An antibody against a LytR/AlgR-family response regulator, mutation by mutation

The target is a LytR/AlgR-family response regulator transcription factor from Paenibacillus, and the sequence here may be only one domain of it. Proteins of this family act in bacterial signalling, turning a received signal into a change in gene expression.

Target: MLKIYLLDCDEDHMRRMKDIFGHMPETQVVGCSSNPKIALNEVEALKPDAVFLDIELEGISGLDMSDIIRAKCAAEIVFVTASRHYALHAFEKQAVDYILKPLTADRLLRTIGLLDKRSSLPESRLL

The binder is an antibody Fv, a heavy-chain variable domain paired with a light-chain one, numbered sequentially along each chain.

Starting design: VH: QVQLVQSGAEVKKPGSSVKVSCKASGGTSEYSTISWVRQAPGQGLEWMGGIIPVFDFANYAQKFQGRVTITADESTSTAYMELSSLRSEDTAVYYCARGEPKKGGAAFWGQGTLVTVSS VL: DIQMTQSPSSLSASVGDRVTITCRASQSVVNELNWYQQKPGKAPKLLIYAASNLESGVPSRFSGSGSGTDFTLTISSLQPEDFATYYCQQSISSVKTFGQGTKVEIK

Backbone model:
């Protein structure tokens, strides 16, 4: 069971993501927010396996926010964004995936497969 | 009006440390970034690092990693830059600057603090 | 760190001249490119952010263009107060970097 946190300022897309994840029994959305400060506090408390976040957030870039989350939490990063311009920058931040909006069930299945691979390889093996 | 006021000039010996303060007054934004930029005599601008105070999250240029520490105290609206193991080539004017992360550019600058490193 | 290279390093120009300064990034910065003006003994002043947006209070004779790796600052008709050093800066990375500067001098 992959624990998922969603960070996105687009209310319509947030509802879309919740619906898609809700039809995927291998995932559980444990929290969501449109506010980066609230999201960090919740991610620290909920300890999700992955954070799906937009790059285009209110007040701060999702690229910067992924660095902040990584500094405080062990969650994997998945970008879900309308812009295609940041893919190389997302790769440099070691994001698991970079998904162009709108999220679809088929596209998400690929991402879940990548997340499952990472969860089956304990972080301690990499030290 | 946003205003950044820095601590006064300092004269330091090689091997010591310096801590420069930057107090902000006026308007502020939740995700504001405070950056530190130095300029040696006759040289260009050199970005040292920055902090996002609301997250207590600092980043540093590779050149300064391990020698610089940037902190902030939100209760006093003050950011600090501490540079250790000073050398003569660290003689420079040190600026703090404030910007919004999404805008990218820093619209507000402190007056600068001259740090002179000499024996 | 992303390297920023300005050209030219210096130039001489007369009042009324059109001045063009270029900035090249070692990798794409999308449109996250800023321009600053600095006069001797003063802090830098933001002119342009996000490649082409004029900062409040900056005269319309200043303009910025470009995206990706190649950017240009243009002064359409140079004024006496425009003699200064100009810097580009990328802000796509959490670690920011400046170009080496371009000094604009009176001819």
């Amino acid at each position: 069971m992959l624990k998922i946190y969603l960070l996105d300022c687009d209310e319509d897309h947030m509802r879309r993501m919740k619906d898609i994840f809700g039809h995927m029994p291998e995932t559980q959305v444990v929290g969501c927010s449109s506010n980066p400060k609230i999201a960090l506090n919740e991610v620290e408390a909920l300890k999700p396996d992955a954070v799906f976040l937009d790059i285009e957030l209110e007040g701060i870039s999702g690229l910067d926010m992924s660095d902040i989350i990584r500094a405080k939490c062990a969650a994997e990063i998945v970008f879900v964004t309308a812009s295609r311009h940041y893919a190389l920058h997302a790769f440099e931040k070691q994001a698991v995936d970079y998904i162009l909006k709108p999220l679809t069930a088929d596209r998400l299945l690929r991402t879940i497969g990548l997340l499952d691979k990472r969860s089956s390889l304990p972080e301690s093996r990499l030290l | 009006q946003v205003q950044l006021v820095q601590s006064g000039a300092e004269v330091k010996k090689p091997g010591s440390s310096v801590k420069v303060s930057c107090k902000a007054s006026g308007g502020t934004s939740e995700y504001s970034t405070i950056s530190w930029v130095r300029q040696a005599p006759g040289q260009g601008l050199e970005w040292m690092g920055g902090i996002i105070p609301v997250f207590d999250f600092a980043n540093y240029a590779q050149k300064f990693q391990g020698r610089v520490t940037i902190t902030a105290d939100e209760s006093t609206s003050t950011a600090y830059m501490e540079l250790s193991s000073l050398r003569s080539e660290d003689t420079a004017v040190y600026y703090c600057a404030r910007g919004e992360p999404k805008k990218g550019g820093a619209a507000f600058w402190g007056q600068g603090t001259l740090v002179t490193v000499s024996s | 760190d992303i390297q920023m290279t300005q050209s030219p390093s210096s130039l001489s120009a007369s009042v009324g001249d059109r001045v063009t300064i270029t900035c090249r990034a070692s990798q794409s910065v999308v449109n996250e490119l800023n321009w600053y003006q600095q006069k001797p003994g003063k802090a830098p002043k933001l002119l342009i952010y996000a490649a082409s947006n004029l900062e409040s209070g900056v005269p319309s004779r200043f303009s910025g263009s470009g995206s990706g790796t190649d950017f240009t600052l243009t002064i359409s008709s140079l004024q006496p107060e425009d003699f200064a050093t100009y810097y580009c800066q990328q802000s796509i990375s959490s670690v920011k970097t400046f170009g080496q500067g371009t000094k604009v001098e009176i001819k």

Every structure and every change in binding described here is a computer model's prediction; none of it has been observed in an experiment.

The site is a mostly greasy surface with charges around it. The target's P36, K37 and L40 lie on one helix, and M65, D67, I68 and A71 on another. A loop from E56 to I60 runs beside them, and H85, Y86, H89 and E92 form a further patch. In the starting model the heavy chain covers the helices and the loop, while the light chain sits on the last patch. Each design below changes the parent, meaning the best design so far, and replaces it only if its predicted binding is better.

The first mutation is heavy-chain I52L, in CDR-H2. I52 makes only slight contact with the target's I60 and I68. What I52L does, basically, is leave predicted binding as it was, so the parent stays. L52 grazes the same two residues, probably because the two side chains are so alike in size and greasiness.

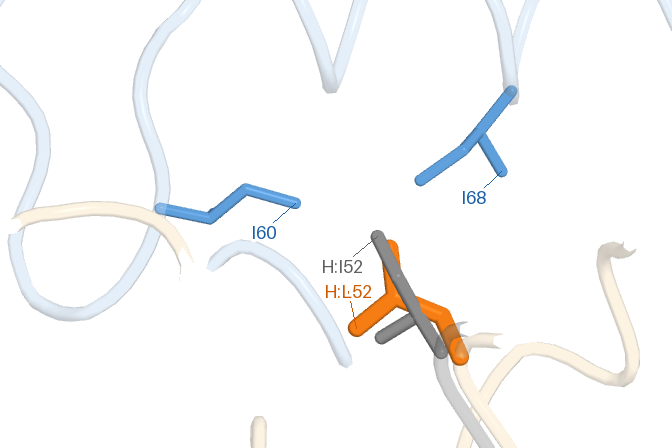
Heavy-chain I52L beside the target's I60 and I68, with the old side chain in gray, the new one in orange and the target's residues in blue. Throughout, dashed lines are the polar contacts of just the one model drawn; the description keeps to bonds found in a majority of the models.

Next is heavy-chain F55L, also in CDR-H2. F55 lies against the target's P36, K37, L40, M65 and I68, the broadest contact in the interface. F55L vs. the parent: far weaker, by prediction, and the parent stays. L55 keeps only K37, and the modelled antibody shifts on the target, with F57 losing D67 and light-chain Q27 losing its hydrogen bond to E92. Leucine is smaller than phenylalanine and has no flat ring, so it likely fills this greasy patch poorly.

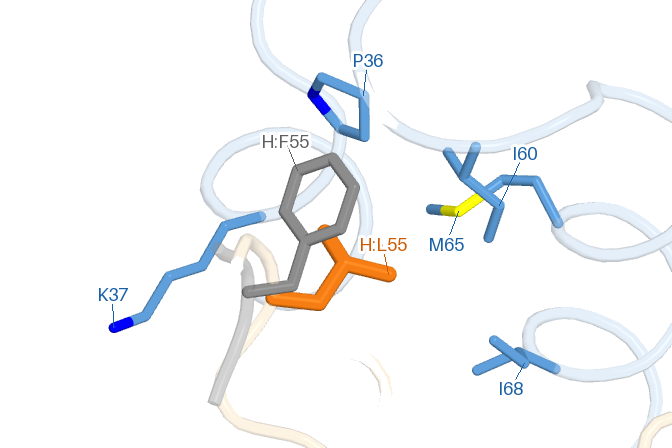
Heavy-chain F55L near the target's P36, K37, I60, M65 and I68, with the old binder laid onto the new pose.

Three mutations come together in heavy-chain F55E/F57V and light-chain V30D. F55 has the contacts just described, F57 covers the target's D67, I68 and A71, and V30, in CDR-L1, rests on H85 and Y86. With all three in place, predicted binding deteriorates severely versus the parent, which is kept. The model gives no reliable placement for any of the new side chains. Putting acids in place of two greasy side chains is a plausible cause, but the three effects can't be separated.

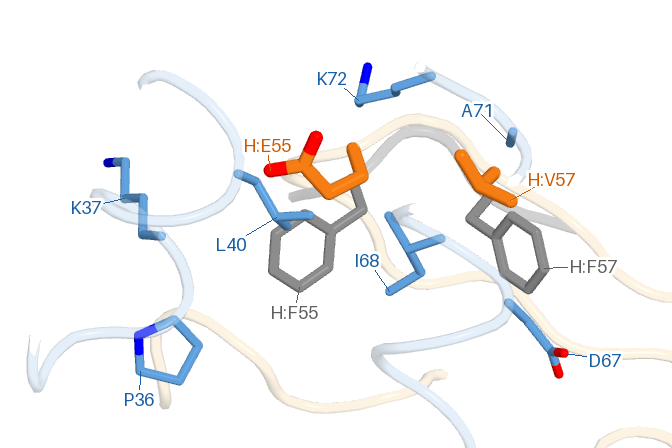
Heavy-chain F55E and F57V near the target's P36, K37, L40, D67, I68, A71 and K72.

Heavy-chain Y31F, in CDR-H1, removes a single hydroxyl. Y31 packs against the target's P36 and G59 and also hydrogen-bonds to N35 and to the backbone of K37. Should Y31F be adopted, the target is predicted to be held more tightly, and this design becomes the parent. F31 keeps P36 and G59 but gives up both hydrogen bonds. The likely reading is that burying the polar hydroxyl costs more than those bonds return.

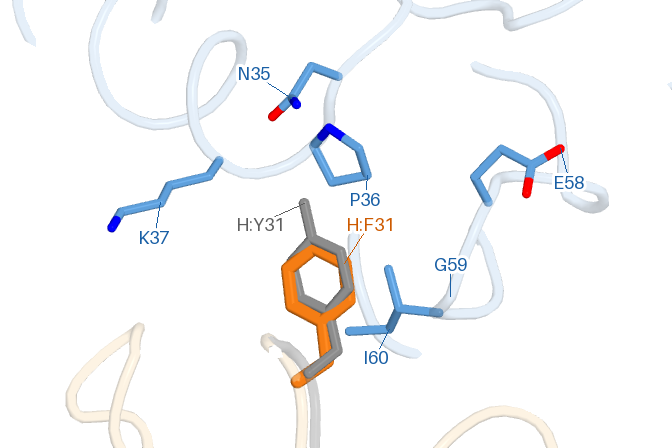
Heavy-chain Y31F near the target's N35, P36, K37, E58, G59 and I60.

Heavy-chain K102Y joins light-chain Q27N/I92N. K102, in CDR-H3, hydrogen-bonds to the backbone of the target's L57 and packs on G59. Q27, in CDR-L1, hydrogen-bonds to E92, and I92, in CDR-L3, lies on Y86 and H89. What the trio does, basically, is reduce predicted binding by a large margin, and the parent stays. Y102 still reaches the backbone of L57, and adds that of I60, but N27 loses its partner and N92 makes only passing contact. The loss may therefore lie more on the light-chain side, where asparagine is shorter than glutamine and more polar than isoleucine, though the model can't settle it.

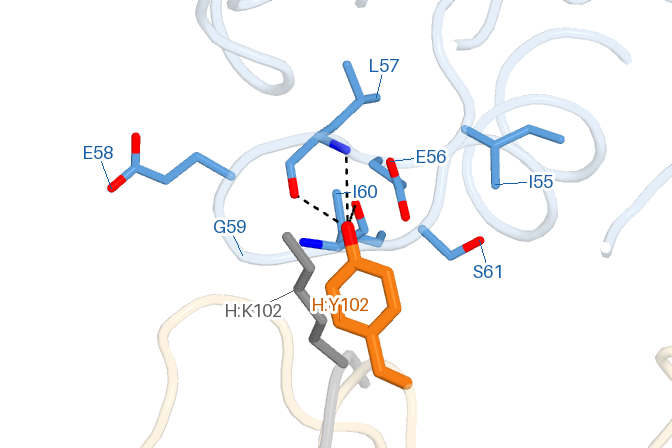
Heavy-chain K102Y near the target's loop from I55 to S61.

Heavy-chain P101L changes the CDR-H3 residue just before K102. P101 packs on the target's I60. P101L vs. the parent: equivalent, as far as the model can tell, and the parent is unchanged. L101 rests on I60 as well, so one greasy side chain seems to stand in for the other.

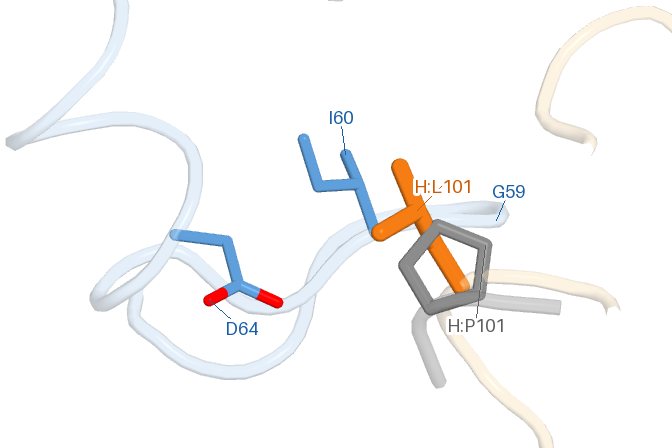
Heavy-chain P101L near the target's G59, I60 and D64.

Heavy-chain F57P returns to CDR-H2, where F57 covers the target's D67, I68 and A71. With F57P, binding is predicted to deteriorate sharply versus the parent, which is retained. P57 has no dependable position in the model. Proline is smaller, lacks the aromatic ring and stiffens the backbone, and any of these could explain the loss.

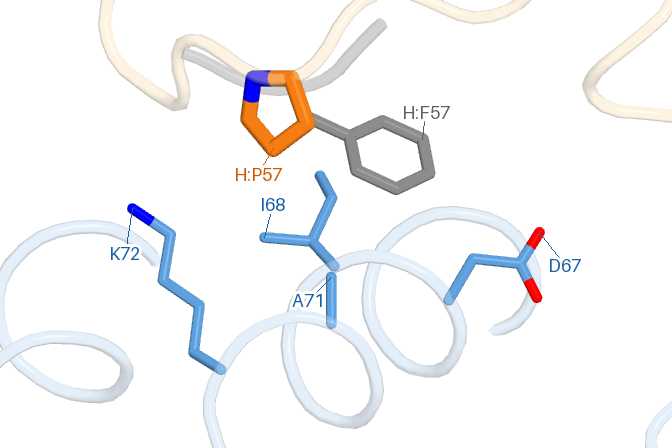
Heavy-chain F57P near the target's D67, I68, A71 and K72.

Light-chain I92E tests CDR-L3 alone. I92 sits on the target's Y86 and H89. Should I92E be adopted, the target is predicted to be held more weakly, so the parent stays. E92 of the light chain now touches the target only through a backbone hydrogen bond to K93, and nearby Q27 and S28 lose their hydrogen bonds to the target's E92 and H89. A charged side chain is probably a poor replacement for a greasy one here.

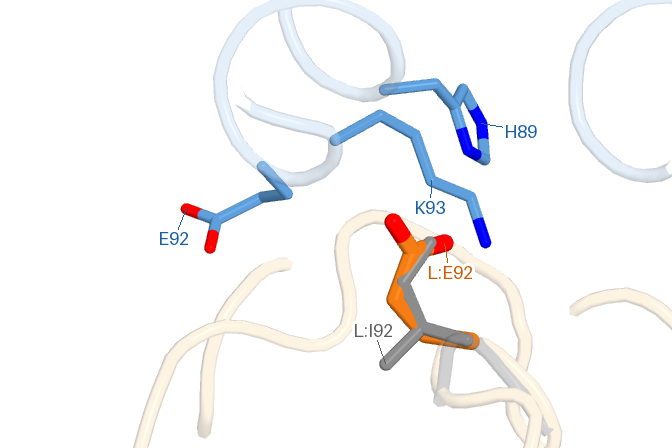
Light-chain I92E near the target's H89, E92 and K93, with the old binder laid onto the new pose.

Heavy-chain F31I/K102F is combined with light-chain I92S. In the parent, F31 packs on the target's P36 and G59, K102 bonds to the backbone of L57 and packs on G59, and I92 covers Y86 and H89. What this set does, basically, is reduce predicted binding drastically, and the parent is kept. None of the three new side chains is placed with confidence. Each swap gives something up, whether a ring, a charge or greasy bulk, and the model doesn't say which matters most.

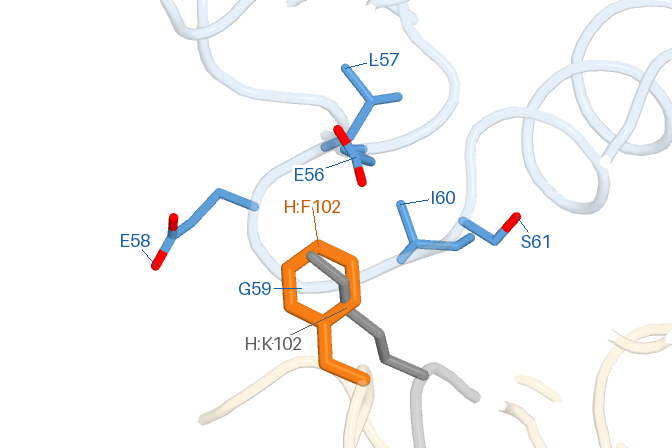
Heavy-chain K102F near the target's loop from E56 to S61.

Heavy-chain F57Y keeps the ring at position 57 and adds a hydroxyl. F57 packs on the target's D67, I68 and A71. F57Y vs. the parent: equivalent in predicted binding, so the parent stands. Y57 lies on the same three residues, which suggests that the ring does most of the work and the hydroxyl is tolerated.

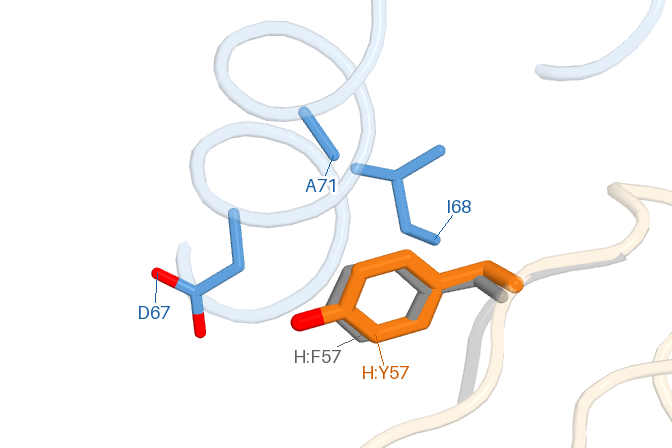
Heavy-chain F57Y near the target's D67, I68 and A71.

Heavy-chain F31G removes the whole side chain that packs on the target's P36 and G59. With F31G, binding is predicted to fall far below the parent's, and the parent stays. G31 only brushes G59, while P101 moves its contact from I60 to G59. The simplest explanation is that glycine leaves nothing to cover P36.

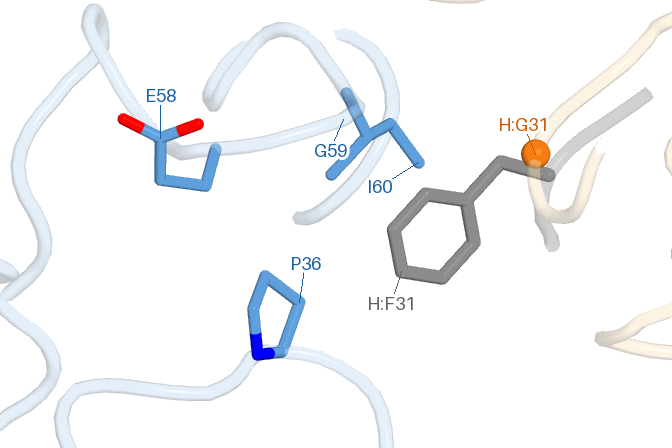
Heavy-chain F31G near the target's P36, E58, G59 and I60.

Heavy-chain S32Y/P101S comes with light-chain E32K. S32, in CDR-H1, has no lasting contact with the target, P101 packs on I60, and light-chain E32, in CDR-L1, just grazes Y86. Should all three be adopted, the target is predicted to be held more tightly, and this design becomes the parent. The new residues themselves touch little: Y32 has no steady contact, S101 skims G59, I60 and D64, and K32 still grazes Y86. Elsewhere F31 gains K37, and the backbone of K102 bonds to that of G59. The contacts don't show which mutation is responsible.

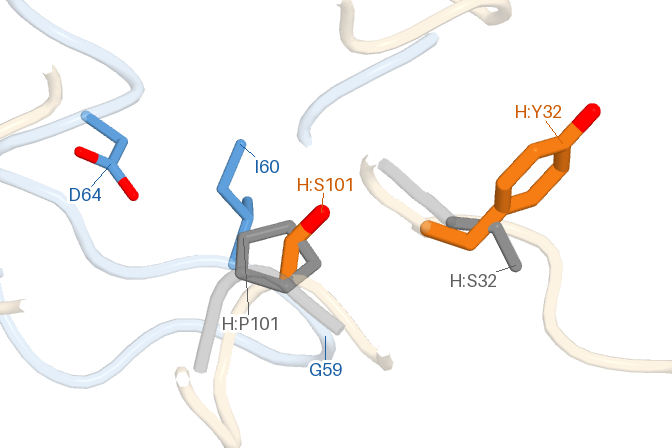
Heavy-chain P101S and S32Y near the target's G59, I60 and D64.

Heavy-chain F31Y/F57K/S101L changes three positions at once. F31 now packs on the target's P36, K37 and G59, F57 on D67, I68 and A71, and S101 makes light contact with G59, I60 and D64. What the set does, basically, is reduce predicted binding by a wide margin, and the parent is kept. Y31 regains its hydrogen bonds to N35 and the backbone of K37, L101 settles on I60, and K57 still reaches all three of its residues. The contacts look nearly intact, so they don't explain the size of the loss; the hydroxyl at 31 and the lost ring at 57 are both candidates.

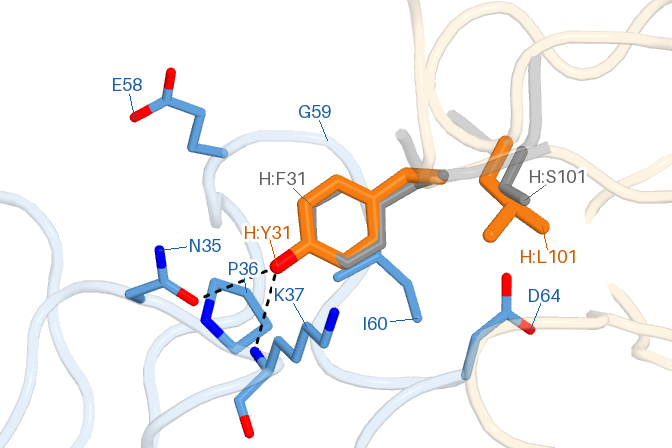
Heavy-chain F31Y and S101L near the target's N35, P36, K37, E58, G59, I60 and D64.

Heavy-chain F57H puts a smaller, more polar ring where F57 packs on the target's D67, I68 and A71. F57H vs. the parent: equivalent in predicted binding, so the parent is unchanged. H57 keeps D67 and I68 but loses A71, and F55 loses a backbone hydrogen bond to K72. A flat ring over I68 may be enough here.

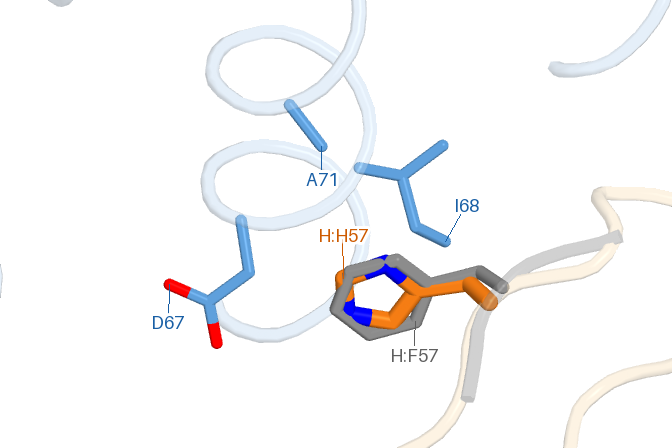
Heavy-chain F57H near the target's D67, I68 and A71.

The best design overall carries heavy-chain Y31F/S32Y/P101S and light-chain E32K, and its predicted binding is far stronger than that of the starting antibody.

Final design: VH: QVQLVQSGAEVKKPGSSVKVSCKASGGTSEFYTISWVRQAPGQGLEWMGGIIPVFDFANYAQKFQGRVTITADESTSTAYMELSSLRSEDTAVYYCARGESKKGGAAFWGQGTLVTVSS VL: DIQMTQSPSSLSASVGDRVTITCRASQSVVNKLNWYQQKPGKAPKLLIYAASNLESGVPSRFSGSGSGTDFTLTISSLQPEDFATYYCQQSISSVKTFGQGTKVEIK

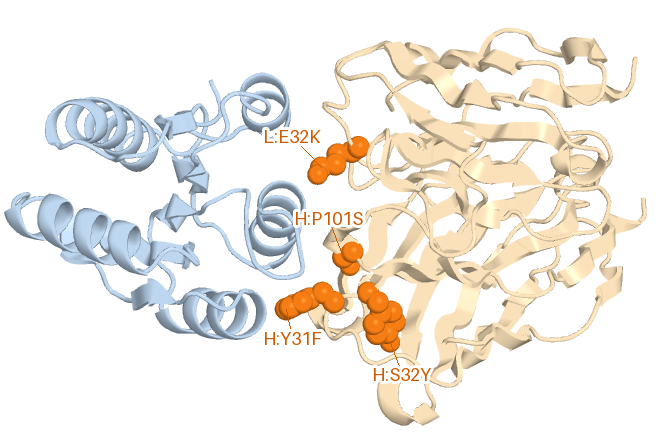
The whole final complex, with the target in pale blue, the binder in pale orange and the side chains that differ from the start as orange spheres.

For this target, the predictions favor an aromatic core on the heavy chain. Position 55 wants phenylalanine, since leucine alone is much weaker. Position 31 wants a ring without a hydroxyl: phenylalanine beats tyrosine, and glycine is much worse. Position 57 accepts phenylalanine, tyrosine or histidine but not proline; valine and lysine appear only in weaker combinations, so their own effects are uncertain. K102 is worth keeping for its bonds along the loop and, in the final model, its salt bridge to the target's E56, although its replacements were never tested alone. Heavy-chain E30 likewise pairs with the target's K37. On the light chain, position 92 wants a greasy side chain such as isoleucine and should not carry an acid. Q27 and V30 are best left alone, with the same caution, because they changed only within weaker sets. Heavy-chain positions 52 and 101 are more forgiving. What to avoid, above all, is shrinking or removing the rings at 31 and 55, or putting a charge where the light chain meets Y86 and H89.